Scientist: The binder covers a largely helical, hydrophobic surface, dotted with charges, on a helix-turn-helix conjugative transposon-like domain-containing protein.

The target sequence is: MNQNNVEFYDAVQRAQSGDRESMLQIISAFQPIIQRMRYQVRPQERDDLSQTIVEGLIIKIMNYKLEHVPTYSEFCKQLFDAE

The starting minibinder, 70 residues long, is: SEELRRELARLLEEKKLFSALLRRLFRLPETVEMGRGEQDRKYDAAVDWFLAIASTEWYIRQVRRALAAQ

Predicted structure:
């Protein structure tokens, strides 16, 4: 693990840049939750549901703006600009 | 630069807290039966926390760079 870990920022940035391996690693990390959601539907619907969930995850990752500041990070952005 | 150091400490604590919460979300499905609505909310929360942690890591890097420039 990155402990210097592979930070979540690095994984997301690489996935956004088209690195398929990084995107697959993120999807794989979410598999336990995705699998549980699959078992909430009939067996014949499970593959379609899984595809829909994974596609939604990819879209959300690709559209996320890493520079987009939560409230606390807005303060940090002001300090960075002041330099 | 005391402000920057205090902000770095806050960001590091925030990341640590969010990471612990995310890890707990990933573990809980194994031990508890949940309704469909709760599972959907848990999935949405996990994705949101993951992305928020990524953004927090970006800002930690910016604050550290600002401190190094001083």
């Amino acid at each position: 693990m990155n402990q210097n870990n592979v930070e979540f920022y690095d994984a997301v940035q690489r996935a956004q840049s088209g690195d398929r391996e990084s995107m697959l690693q993120i999807i794989s990390a979410f598999q336990p939750i995705i699998q549980r959601m699959r078992y909430q539907v009939r067996p014949q619907e499970r593959d379609d549901l899984s595809q829909t969930i994974v596609e939604g995850l990819i879209i959300k990752i690709m559209n996320y703006k890493l520079e987009h500041v939560p409230t606390y990070s807005e303060f940090c952005k002001q300090l960075f600009d002041a330099e | 630069s005391e402000e920057l150091r205090r902000e770095l400490a806050r960001l590091l604590e925030e990341k640590k807290l969010f990471s612990a919460l995310l890890r707990r979300l990933f573990r809980l499905p194994e031990t508890v039966e949940m309704g469909r609505g709760e599972q959907d909310r848990k999935y949405d929360a996990a994705v949101d926390w993951f992305l928020a942690i990524a953004s927090t890591e970006w800002y930690i890097r910016q604050v550290r760079r600002a401190l190094a420039a001083q």

Colleague: All structures and binding effects here are computed, with no experimental test. Each step changes the parent, meaning the best design so far, and is judged against it.

Scientist: Binder Y43, in helix 2, rests against target I33, M37 and I53. Would the design bind better or worse after Y43M?

Colleague: Worse, by prediction. Methionine keeps target M37 and I53 and trades I33 for F30 and L57. Those contacts don't explain the drop.

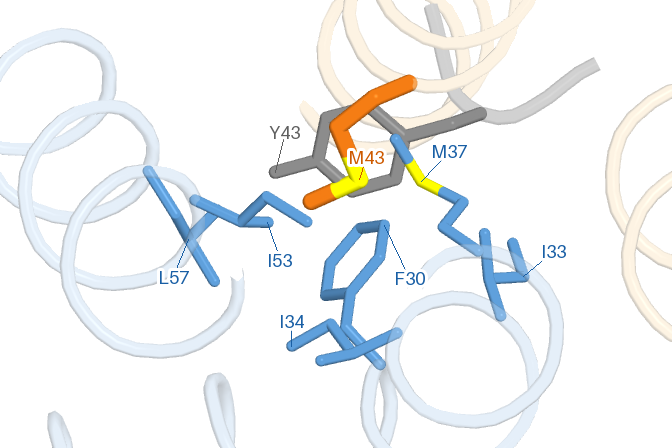
Y43M beside target F30, I33, M37, I53 and L57, with the old side chain gray, the new one orange and target residues blue. The close-ups each come from a single predicted structure, whose polar contacts are dashed; the text counts only contacts that most of the models share.

Scientist: Binder A54, also in helix 2, touches target F8. Would A54M tighten or loosen the grip?

Colleague: Loosen it, in the model. Methionine also reaches target Y9 and V12, but binder L22 and I53 leave target F8, and binder E57 loses its hydrogen bond to that residue's backbone. The added bulk may displace its neighbors.

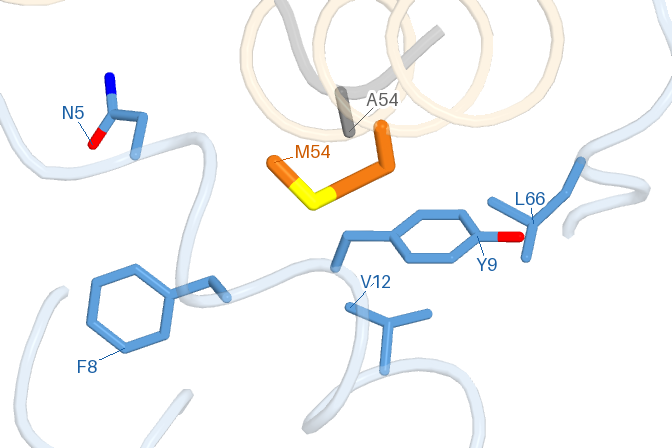
A54M with target F8, Y9 and V12.

Scientist: Next door, binder S55 lies against target Y64 and hydrogen-bonds to the L66 backbone. If we make S55V, do we lose affinity?

Colleague: Yes, predicted affinity falls sharply, and no reliable bound arrangement emerges. Valine has no hydroxyl for that hydrogen bond, which is a plausible cause.

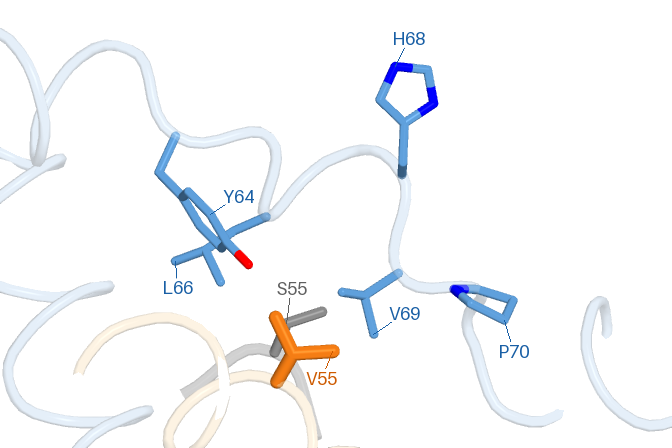
S55V with target Y64, L66, H68 and V69.

Scientist: Binder F50, midway along helix 2, nestles among target F8, V12, I26 and F30. Would F50I strengthen the grip?

Colleague: No, it is expected to weaken it greatly. The binder can't be placed with confidence. Perhaps the shorter, branched isoleucine cannot fill the ring's space.

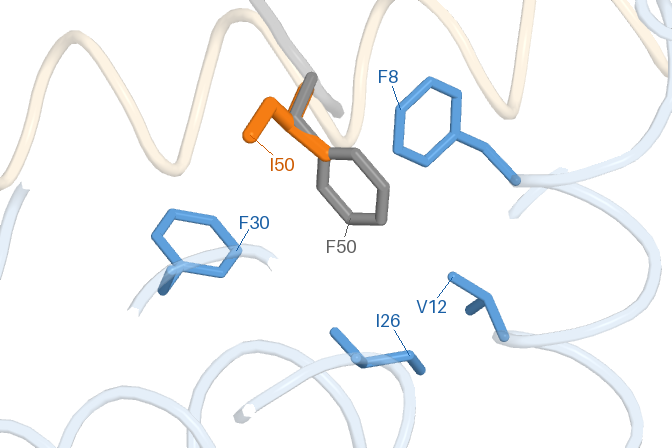
F50I with target F8, V12, I26 and F30.

Scientist: Late in helix 2, binder W58 contacts target Y9 and E67. Is W58R a stronger binder than the parent, or a weaker one?

Colleague: A much stronger one by prediction, so it becomes the parent. Arginine keeps both contacts and adds target L66. The binder shifts, bringing its F18, L51 and A52 against target F75, I61 and P70, respectively. A positive charge may suit the acidic E67, though no salt bridge appears.

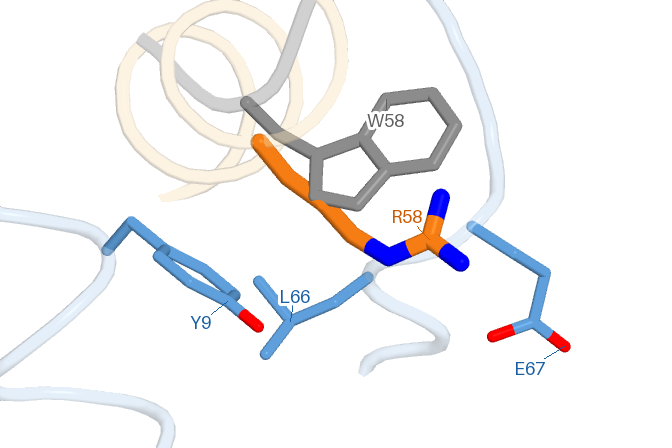
W58R with target Y9, L66 and E67.

Scientist: Early in helix 2, binder Q39 leans on target R36 and M37. Would binding be better or worse after Q39K?

Colleague: Far worse, as modeled. Lysine exchanges both for target Q40, and binder L51 loses target I61. Repulsion from the target's positive R36 may turn the lysine away.

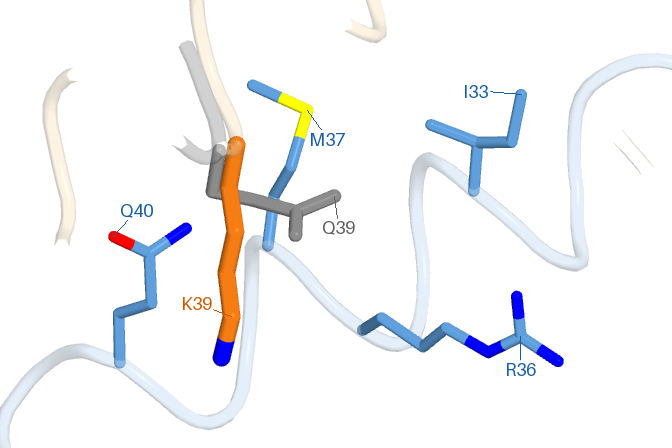
Q39K with target R36, M37 and Q40.

Scientist: Would Q39D, replacing that same glutamine with an acid, tighten or loosen the grip?

Colleague: Loosen it, the prediction says. Aspartate forms a salt bridge with target R36 and a hydrogen bond with Q40, but the contacts with target M37 and I61 disappear. Glutamine's neutral, longer side chain may fit better than a short charged one.

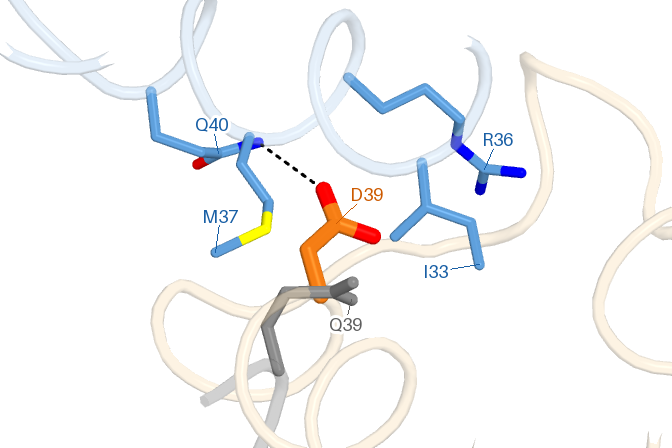
Q39D with target R36, M37 and Q40.

Scientist: Binder P29, in helix 1, only grazes target R36. Does P29F cost us affinity?

Colleague: No, we gain predicted affinity, and the change is carried forward. Phenylalanine lies against target I33 and R36, and binder positions 29 and 30 make backbone hydrogen bonds with that arginine, although binder E14 loses target Y72. Both added hydrophobic surface and a backbone freed from proline could help.

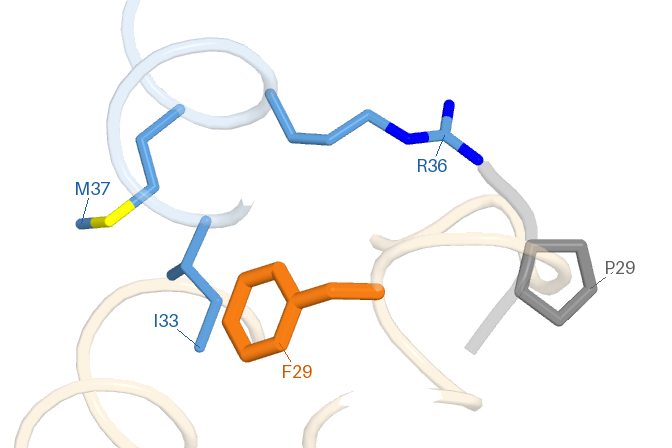
P29F with target I33, R36 and M37, the old binder superimposed on the new pose.

Scientist: The binder's own I53, in helix 2, touches target F8. Would I53M strengthen its hold?

Colleague: No, the modeled hold is much weaker. Methionine still touches F8, so the contacts offer no explanation. Isoleucine's less flexible, branched shape may matter.

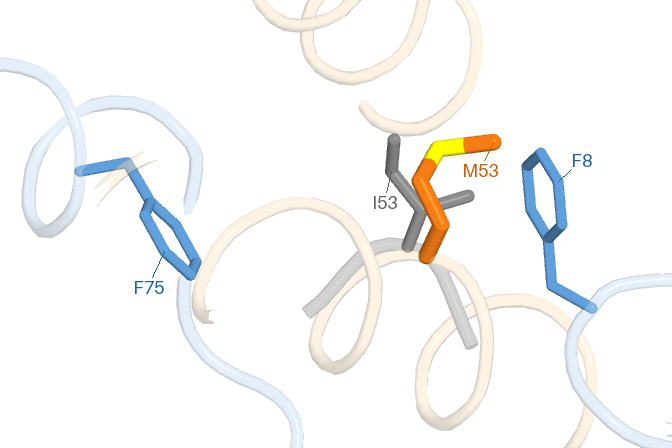
Binder I53M with target F8 and F75.

Scientist: Binder L22 meets target F8 from helix 1. Is L22Y stronger or weaker than the parent?

Colleague: Neither; it is predicted to bind equivalently, so leucine stays. Tyrosine also meets F8, and its ring and hydroxyl seem to add little.

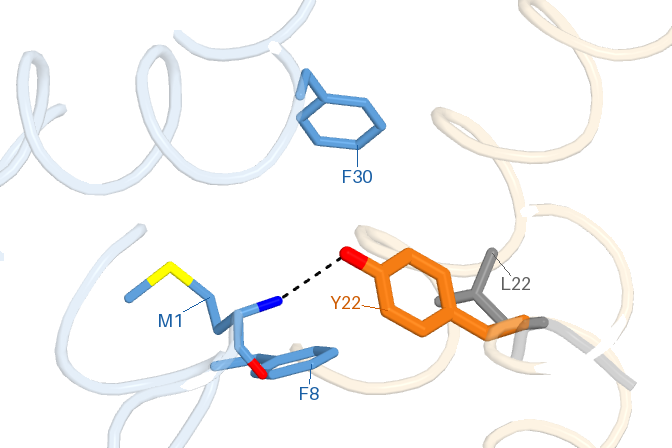
L22Y with target M1, F8 and F30.

Scientist: Binder F50 still sits among target F8, V12, I26 and F30. Would the current parent bind better or worse after F50I?

Colleague: Far worse again, by prediction. This time the model shows isoleucine keeping target F8 and F30 but missing V12 and I26, which suggests an underfilled pocket.

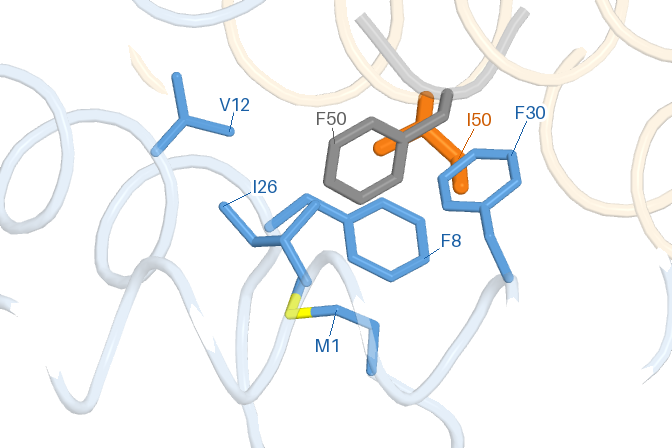
F50I with target M1, F8, V12, I26 and F30.

Scientist: Its binder neighbor W49 lies against target F75 and L79. Would W49T tighten or loosen the grip?

Colleague: Tighten it, in the model, making this the parent. Threonine keeps only F75, and binder A52 loses target P70. However, binder L21 now meets target F75, and binder E14 regains target Y72, with a hydrogen bond to its backbone. Removing the bulky ring may let helix 1 settle closer.

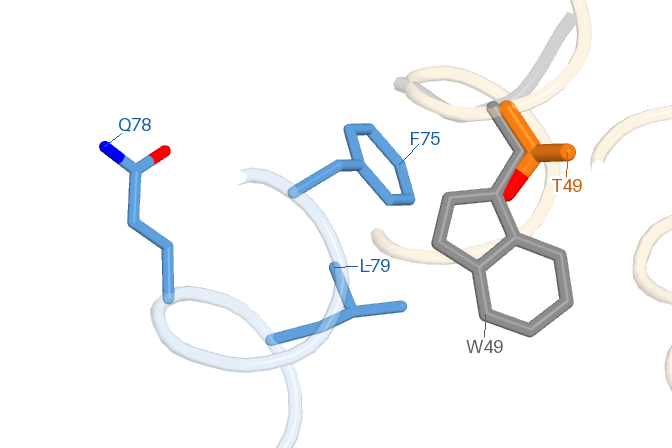
W49T with target F75, Q78 and L79.

Scientist: Binder F29 now touches target I33 and has a backbone hydrogen bond with target R36. If we make F29M, do we lose affinity?

Colleague: No, computed affinity is about the same, and phenylalanine stays. Methionine keeps I33 and adds target M37 but lacks the hydrogen bond. Either sizable hydrophobic residue seems to serve.

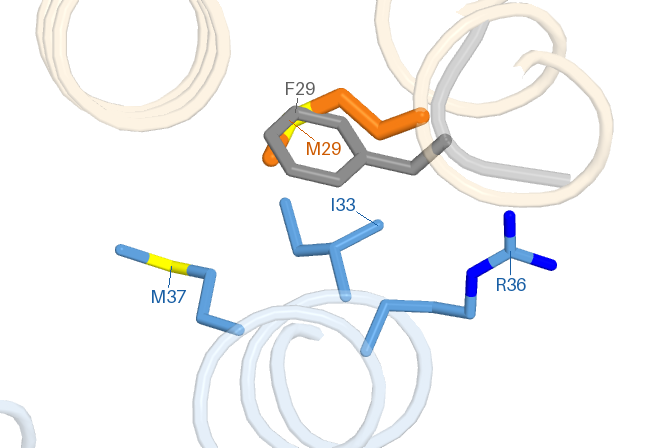
F29M with target I33, R36 and M37.

Scientist: Back at binder I53, against target F8, would I53P strengthen binding?

Colleague: No, predicted binding is far weaker, with no trustworthy placement of the binder. Proline cannot donate a backbone hydrogen bond and probably disrupts helix 2, besides removing isoleucine's fit.

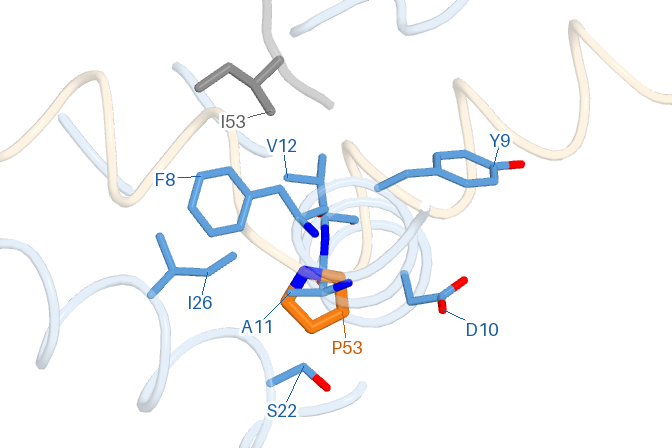
Binder I53P, overlaid on the earlier design's pose, with target F8, Y9, V12 and I26.

Scientist: Binder Y43 still contacts target I33, M37 and I53. Which describes Y43F, stronger than the parent or weaker?

Colleague: Neither; modeled binding is similar, so the parent stands. Phenylalanine retains all three and adds target F30, while binder K42 and D44 form salt bridges with target E83 and K60, respectively. The hydroxyl looks dispensable, and the extra contacts bring no clear benefit.

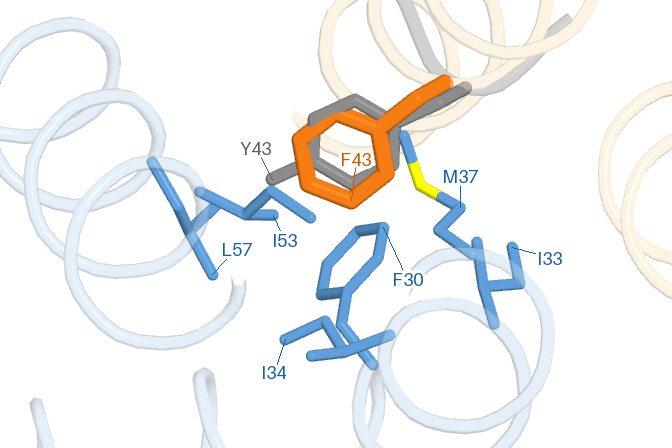
Y43F with target F30, I33, M37 and I53.

Scientist: And would binding be better or worse after Y43Q, replacing that same tyrosine?

Colleague: Neither, it is expected to be similar, and tyrosine stays. Glutamine keeps target I33 and M37 but loses I53, and binder Q39 loses a hydrogen bond to target Q40. Binder D44 pairs with target K60 and binder L51 meets target I61, perhaps compensating. A ring seems unnecessary here. Both tolerated replacements keep target I33, unlike methionine, though that change has a different parent.

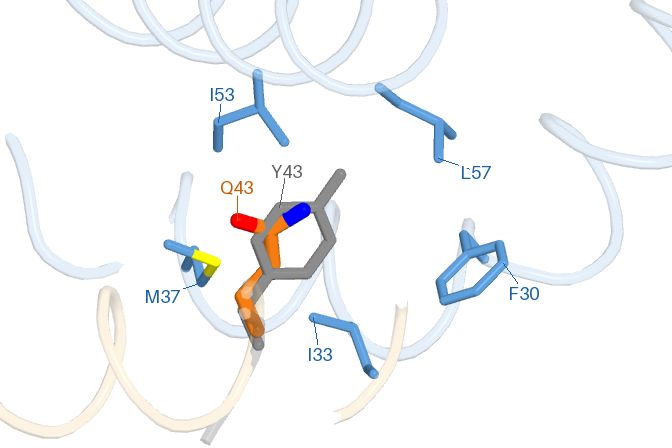
Y43Q with target I33, M37 and I53.

Scientist: Which design ranks highest overall?

Colleague: W58R+P29F+W49T, with a confidently modeled interface and far better predicted binding than the start.

Its sequence is: SEELRRELARLLEEKKLFSALLRRLFRLFETVEMGRGEQDRKYDAAVDTFLAIASTERYIRQVRRALAAQ

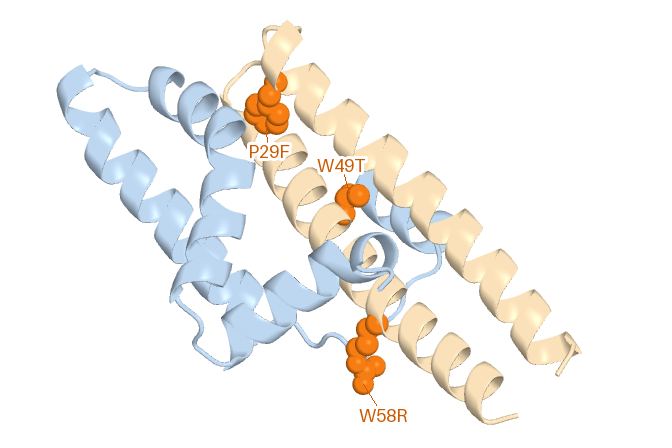
The final complex, target pale blue and binder pale orange, with the side chains changed by W58R+P29F+W49T as orange spheres.

Scientist: So what does this target want from a binder?

Colleague: The predictions favor a closely fitted hydrophobic center around target F8: on the binder, a large ring at 50, isoleucine at 53 and a small alanine at 54. Beside it, they favor serine at 55, able to hydrogen-bond to the target's loop backbone.

Farther out on the binder, they favor arginine at 58 near target Y9 and E67, phenylalanine or methionine at 29 against target I33, compact threonine at 49 by target F75, and neutral glutamine at 39. Binder positions 22 and 43 allow some variety.

They argue against either charge at 39, methionine at 43, 53 or 54, a smaller side chain at 50, proline at 53 and valine at 55.